Nanobody mutations against a NifU C-terminal domain protein

Target, a NifU C-terminal domain-containing protein from Nitrospirota: MDKAPEMITEILNSIQPLLKAHKGFAEMGEVTGNKAVIYCGGQCIDCMDKCIEDAIKEKLPDIEIIFR

Starting nanobody: QVQLVESGGGVVQTGDSLMLSCTVSGHISENSLEGWFRQTPRKQREFVAAINRQIDVRIYGNSVKGRFTVSRDNAKNMVYLRMNSLKPEDTAVYFCAVKELGSTSSPSEEVFEYWGQGTQVTVSS

Predicted complex (target, then binder):
């Protein structure tokens, strides 16, 4: 029942409106073990990457997020 | 049609706490992002906090993290913003807002679809 890729996808979809309001984007990349790659870009990326990481770690506290 | 009504605003002093409420009426999908924005006359609207109740995820803006808490009462269909350690820079009109997720197959270019009229919070020094 390990659902890390599905959970991350749901979380990213939940916050896409906030990312778009800041003219940014985020997409899930590879998820392997306890590591997940998130592609981020656009304006205000520095202020939203922590929001993304915090939201994911609320549900998956041991995951390592790698922003690319 | 969906209506959002904010309440609980007022004038408080630096360091005080205040709780805002938003009554959500009408039909809204359980897969929705419900939350709060704030606006001052001199700045663009700023994201404050939001919750998706279906997956139980809470998101906070950097300027309020650690001080504000968003929550939801599902029985009353209300969204709350508890604001602690208020500062003069928290002075703004606070808007409740809702975005329905999954109403399309791809992310919407539109920000939030539903907005309340706003409630004023003024924090005196």
């Amino acid at each position: 029942m390990d659902k890390a890729p599905e959970m991350i996808t749901e979380i990213l979809n939940s916050i896409q409106p906030l990312l778009k309001a800041h003219k940014g984007f985020a997409e899930m990349g590879e998820v392997t073990g306890n590591k997940a790659v998130i592609y981020c870009g656009g304006q205000c990326i520095d202020c939203m990457d922590k929001c993304i990481e915090d939201a994911i770690k609320e549900k998956l506290p041991d995951i390592e997020i790698i922003f690319r | 049609q969906v209506q959002l009504v904010e309440s609980g605003g007022g004038v408080v002093q630096t360091g005080d706490s205040l709780m805002l409420s938003c009554t959500v009426s009408g039909h809204i999908s359980e897969n929705s992002l419900e939350g709060w924005f704030r606006q001052t006359p001199r700045k663009q609207r700023e994201f404050v906090a939001a919750i998706n109740r279906q997956i139980d995820v809470r998101i906070y803006g950097n300027s309020v993290k650690g001080r504000f808490t968003v929550s939801r009462d599902n029985a009353k269909n209300m969204v709350y913003l508890r604001m602690n350690s208020l500062k003069p820079e928290d002075t703004a009109v606070y808007f409740c807002a809702v975005k329905e997720l999954g109403s399309t197959s791809s992310p919407s270019e539109e920000v939030f679809e539903y907005w309340g009229q706003g409630t004023q919070v003024t924090v005196s020094s």

The site was a helical surface spanning target residues Glu10 to His22 and Cys47 to Lys59. All structures were modelled, and effects on binding were predicted from them rather than measured. Numbering runs sequentially along each chain, not by an antibody scheme. Each trial mutated the template, the best nanobody so far. The starting template had no reliable pose on the target.

1. Asparagine 52 to aspartate (CDR2), with serine 108 to tyrosine and valine 111 to isoleucine (CDR3), came out behind in the prediction. Added charge and bulk produced no dependable pose, so contacts could not explain the loss.

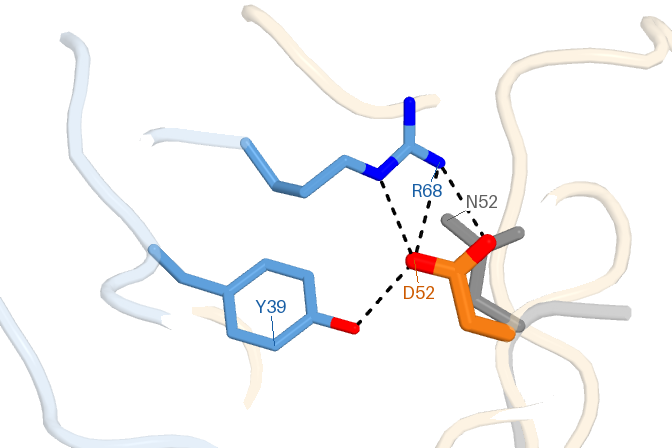
Asparagine 52 to aspartate near target Tyr39 and Arg68, with the old binder overlaid on the new pose (old side chain gray, new orange, target blue). Here and below, any dashes link polar atoms that lie close in one sampled model; the text counts only contacts that most of the models share.

2. Leucine 33 to threonine (CDR1), arginine 58 to tyrosine (CDR2) and leucine 101 to phenylalanine (CDR3) reduced predicted binding. With its new aromatic rings, the nanobody still lacked a settled position.

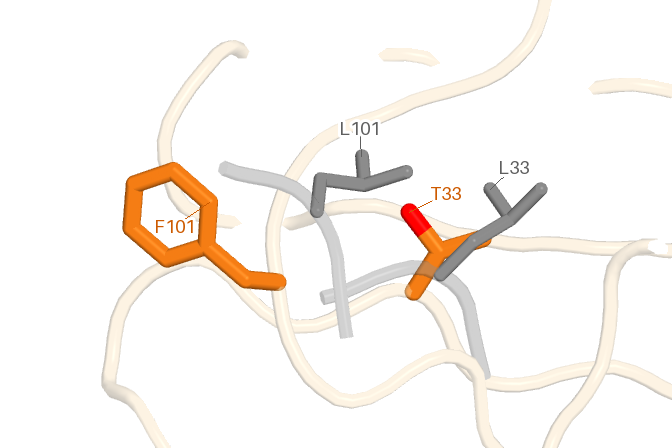
Leucine 101 to phenylalanine and leucine 33 to threonine, overlaid, with no target residue close enough to draw.

3. Leucine 33 to valine, aspartate 56 to serine (CDR2) and leucine 101 to phenylalanine were computed to be unfavorable. Again there was no trustworthy interface to interpret.

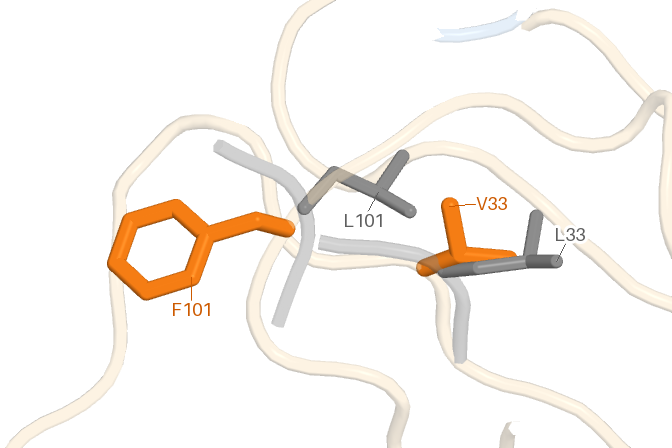
Leucine 101 to phenylalanine and leucine 33 to valine, overlaid, with no target residue in range.

4. Aspartate 56 to isoleucine and arginine 58 to tyrosine, with lysine 99 to arginine and serine 108 to glycine in CDR3, came out behind in the prediction. Position 99 stayed positively charged, and the pose stayed uncertain.

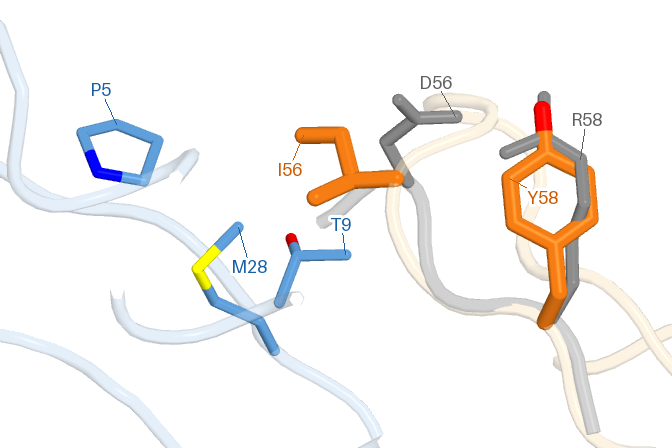
Arginine 58 to tyrosine and aspartate 56 to isoleucine, overlaid, near target Pro5, Thr9 and Met28.

5. With leucine 33 to isoleucine, isoleucine 55 to valine (CDR2), and glutamate 109 to tyrosine and phenylalanine 112 to methionine (CDR3), predicted binding was reduced. These largely hydrophobic replacements left the placement unresolved.

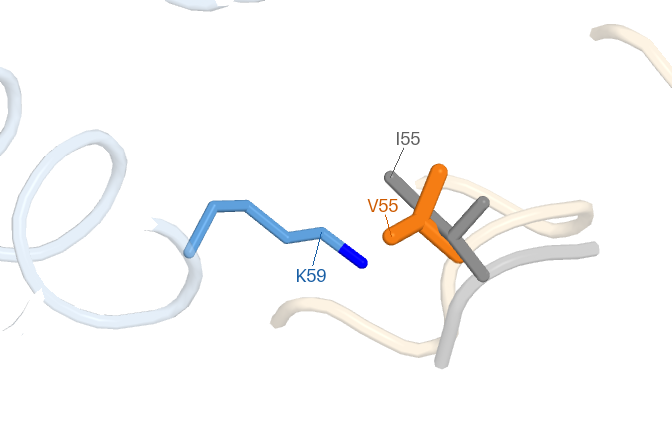
Isoleucine 55 to valine, overlaid, near target Lys59.

6. Leucine 33 to asparagine, asparagine 52 to valine and aspartate 56 to glutamate were computed to be unfavorable. No convincing pose emerged, and the starting sequence remained the template.

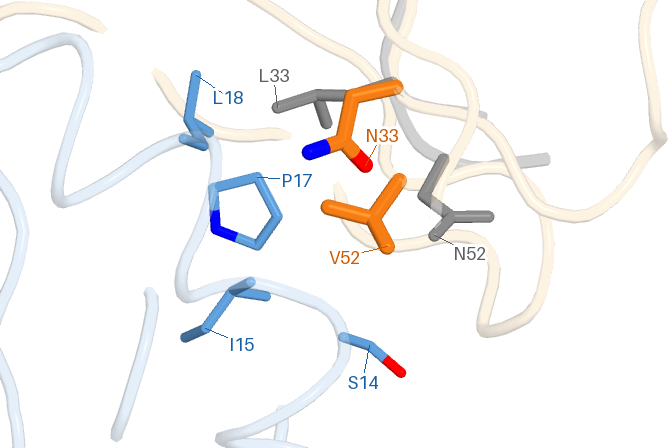
Leucine 33 to asparagine and asparagine 52 to valine, overlaid, near target Ser14, Ile15, Pro17 and Leu18.

7. Isoleucine 55 to valine, lysine 99 to leucine and glutamate 100 to serine (CDR3) came out far ahead in the prediction and formed the new template. A credible pose appeared: Leu99 lay against target Pro17 and Leu18, Ser100 grazed target Pro17, and Val55 met target Glu10. Removing two charges from CDR3 probably suited this nonpolar patch, where a buried charge would lose its water without finding a partner. Val55 had not sufficed in trial 5, but no mutation was tested alone.

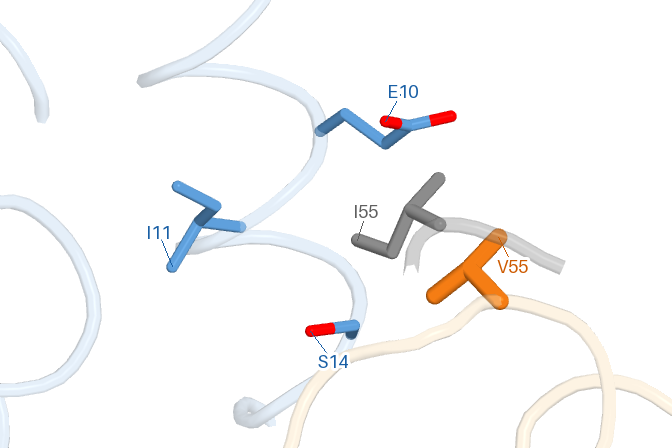
Isoleucine 55 to valine beside target Glu10, Ile11 and Ser14.

8. Valine 57 to glutamine, arginine 58 to aspartate and isoleucine 59 to phenylalanine (all CDR2), with serine 108 to asparagine, sharply reduced predicted binding. No reliable pose remained. Val57 had rested on target Ile11 and Ser14, and Ile59 on target Ile15, Leu18 and Cys51, so a polar amide and a rigid ring may have fitted poorly. Asp58 also put an acid where arginine had brushed target Glu58.

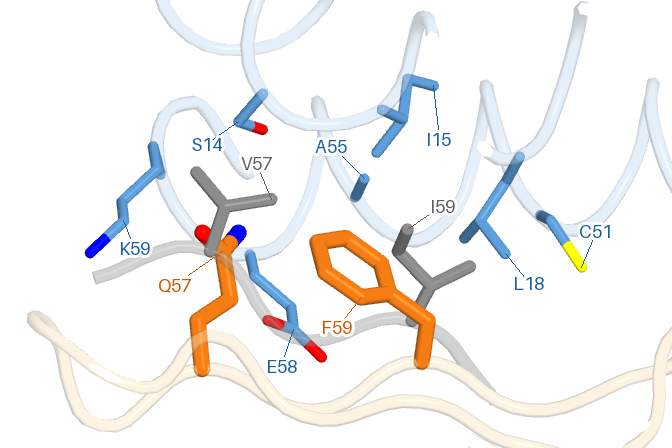
Isoleucine 59 to phenylalanine and valine 57 to glutamine, with target Ser14, Ile15, Leu18 and Cys51.

9. Asparagine 31 to aspartate (CDR1), leucine 33 to valine, valine 55 to leucine and proline 107 to glycine (CDR3) were computed to be unfavorable. Leu33 had covered target Ile15, Pro17 and Leu18, whereas the shorter valine reached only Pro17. Asp31 lost light contact with target Asn13 and Ser14, and binder Asp56 lost its salt bridge to target Lys59. These losses apparently outweighed Leu55 gaining target Ser14.

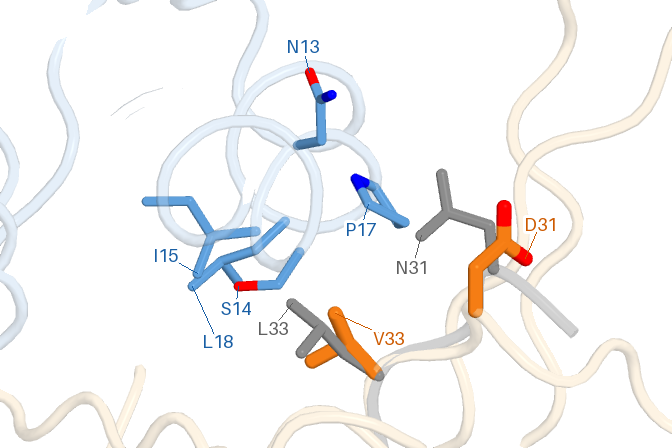
Leucine 33 to valine and asparagine 31 to aspartate, with target Asn13, Ser14, Ile15, Pro17 and Leu18.

10. Serine 32 to aspartate (CDR1), isoleucine 59 to arginine, serine 108 to leucine and glutamate 109 to lysine came out far behind in the prediction. The pose became uncertain. Arg59 brought a charge to the hydrophobic spot isoleucine had filled, and Lys109 may have been repelled by target Lys20, which glutamate had lightly touched.

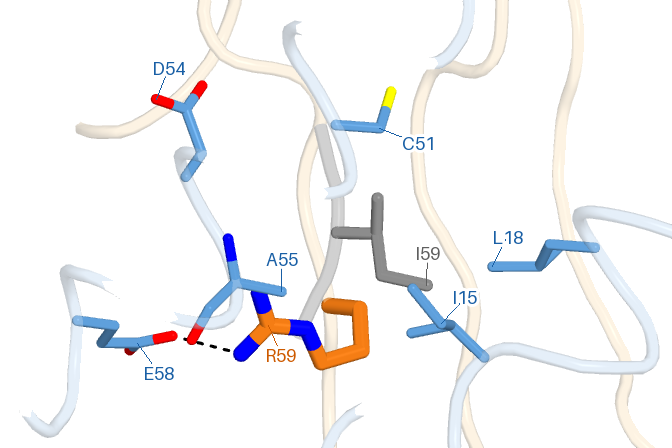
Isoleucine 59 to arginine among target Ile15, Leu18, Cys51 and Asp54.

11. Arginine 58 to threonine, serine 108 to glycine and valine 111 to leucine improved predicted binding, and all three entered the template. Leu111 kept valine's contacts with target Lys20 and Ala21 and extended to Pro17, a plausible source of the gain. Thr58, like arginine, only skimmed target Ala55 and Glu58, and position 108 still made no lasting contact.

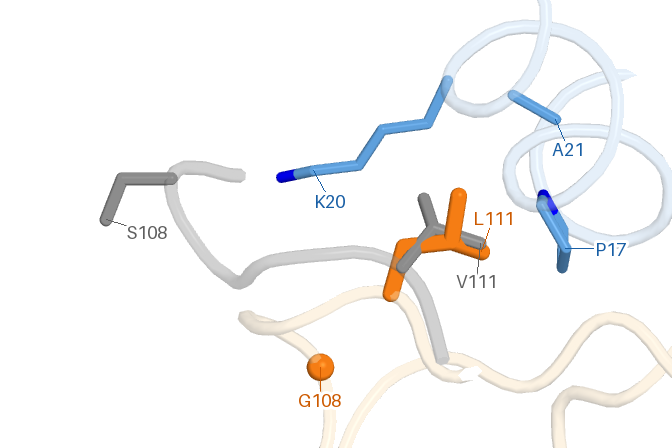
Valine 111 to leucine and serine 108 to glycine, with target Pro17, Lys20 and Ala21.

12. Asparagine 31 to leucine, aspartate 56 to histidine and leucine 99 to alanine were computed to be strongly unfavorable. The nanobody no longer docked reliably. Leucine could not replace the hydrogen bond from Asn31 to the backbone of target Asn13, histidine lacked the negative charge that paired with target Lys59, and alanine was probably too short to cover target Pro17 and Leu18.

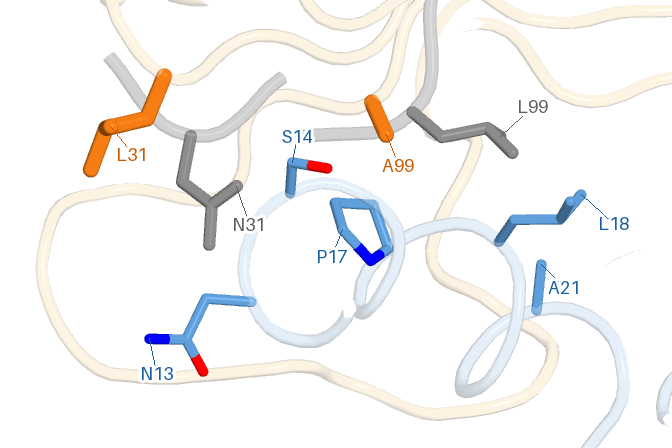
Leucine 99 to alanine and asparagine 31 to leucine, laid onto the template's pose, with target Asn13, Pro17 and Leu18.

13. With serine 32 to arginine, isoleucine 59 to leucine, leucine 111 to methionine and glutamate 113 to glutamine (CDR3), predicted binding was greatly reduced. Leu59 kept target Ile15 but lost Leu18 and Cys51, suggesting that side-chain shape mattered as well as hydrophobicity. Met111 lost target Ala21, and binder Val57 left target Ser14. New contacts from binder Phe37 to target Leu18 and from the Val55 backbone to target Lys59 evidently did not compensate.

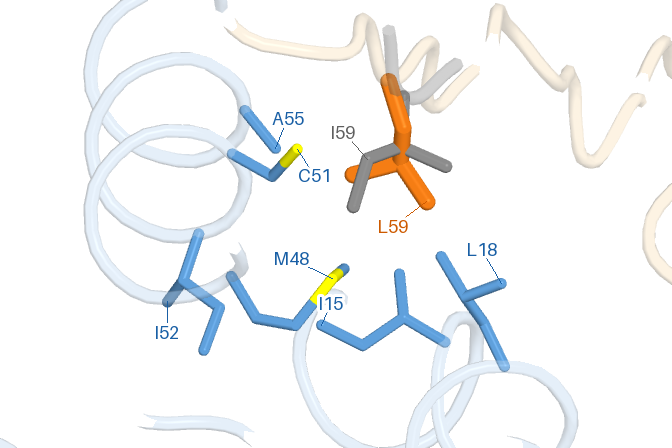
Isoleucine 59 to leucine among target Ile15, Leu18, Met48 and Cys51.

14. Serine 29 to leucine and glutamate 34 to leucine (CDR1), glutamine 54 to arginine (CDR2) and proline 107 to glycine came out ahead in the prediction and were carried forward. None of these positions held a persistent target contact before or after. Binder Ile59 gained target Ala55, perhaps through a shift in the loops, but the contacts did not reveal which mutation helped.

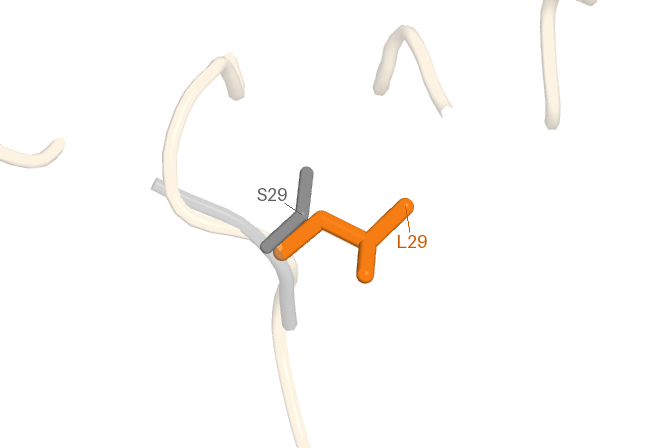
Serine 29 to leucine, with no target residue near enough to draw.

15. Aspartate 56 to glutamine, isoleucine 59 to tryptophan, leucine 99 to methionine and leucine 111 to tryptophan were computed to be highly unfavorable. No dependable pose survived. Tryptophan may have been too large for the space among target Ile15, Leu18, Cys51 and Ala55, while the other mutations altered residues that had met target Lys59 and the surface around target Pro17.

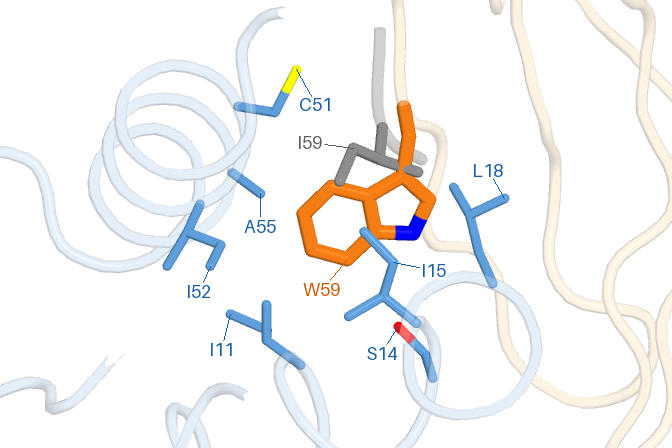
Isoleucine 59 to tryptophan among target Ile15, Leu18, Cys51 and Ala55.

16. Leucine 33 to valine, threonine 58 to isoleucine, serine 100 to threonine and leucine 111 to tyrosine fell far behind in the prediction. Val33 again lost target Ile15 and Leu18, and Tyr111 lost target Pro17, while positions 58 and 100 stayed marginal. Binder Glu109 gained a salt bridge to target Lys20, but binder Lys65 lost one to target Glu58. Thinner hydrophobic coverage was a likely cause.

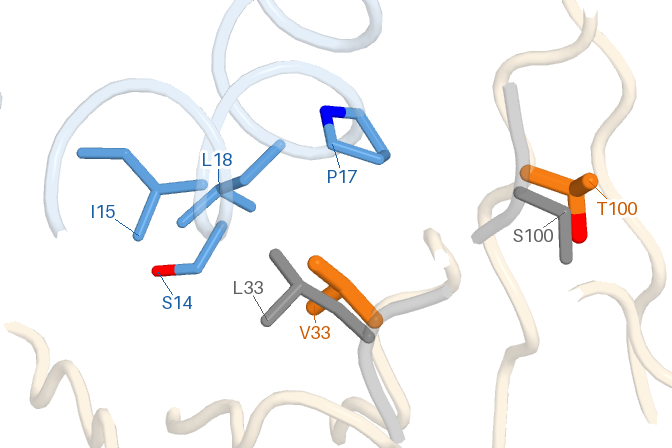
Leucine 33 to valine and serine 100 to threonine, with target Ser14, Ile15, Pro17 and Leu18.

The best design combined the mutations of trials 7, 11 and 14. It came out far ahead of the start in the prediction, with moderate confidence in its interface.

Final nanobody: QVQLVESGGGVVQTGDSLMLSCTVSGHILENSLLGWFRQTPRKQREFVAAINRRVDVTIYGNSVKGRFTVSRDNAKNMVYLRMNSLKPEDTAVYFCAVLSLGSTSSGGEELFEYWGQGTQVTVSS

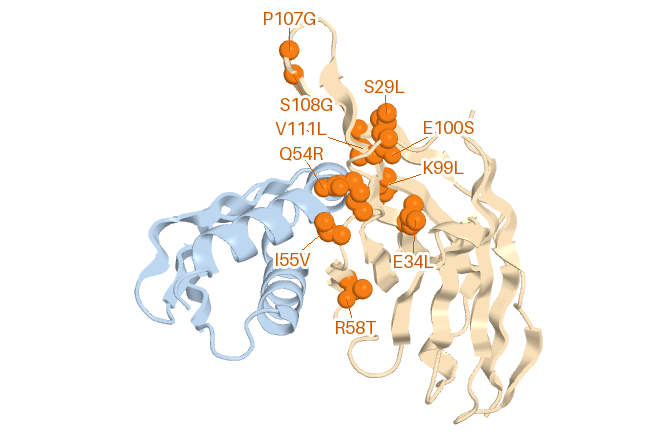
The final complex, target pale blue and binder pale orange, with side chains changed from the start as orange spheres.

The predictions favored aliphatic side chains covering the target's Ile15, Pro17 and Leu18 patch. Binder Leu33 and Leu99 lay over it, framework Phe47 met target Leu18, and Leu101 and Leu111 extended coverage from target Pro17 to Lys20. In CDR2, the favored residues were compact and branched: Val55 at target Glu10, Val57 at target Ile11 and Ser14, and Ile59 among target Ile15, Leu18, Cys51 and Ala55. Polar partners completed the interface, with Asn52 hydrogen-bonded to the backbone of target Ser14, the Asp56 backbone bonded to target Lys59, and framework Lys65 paired with target Glu58.

The predictions argued against shortening binder Leu33, a charged or tiny residue at 99, aromatic bulk at 111, and any tested replacement of Ile59. Because mutations always came in groups, these preferences remain inferences.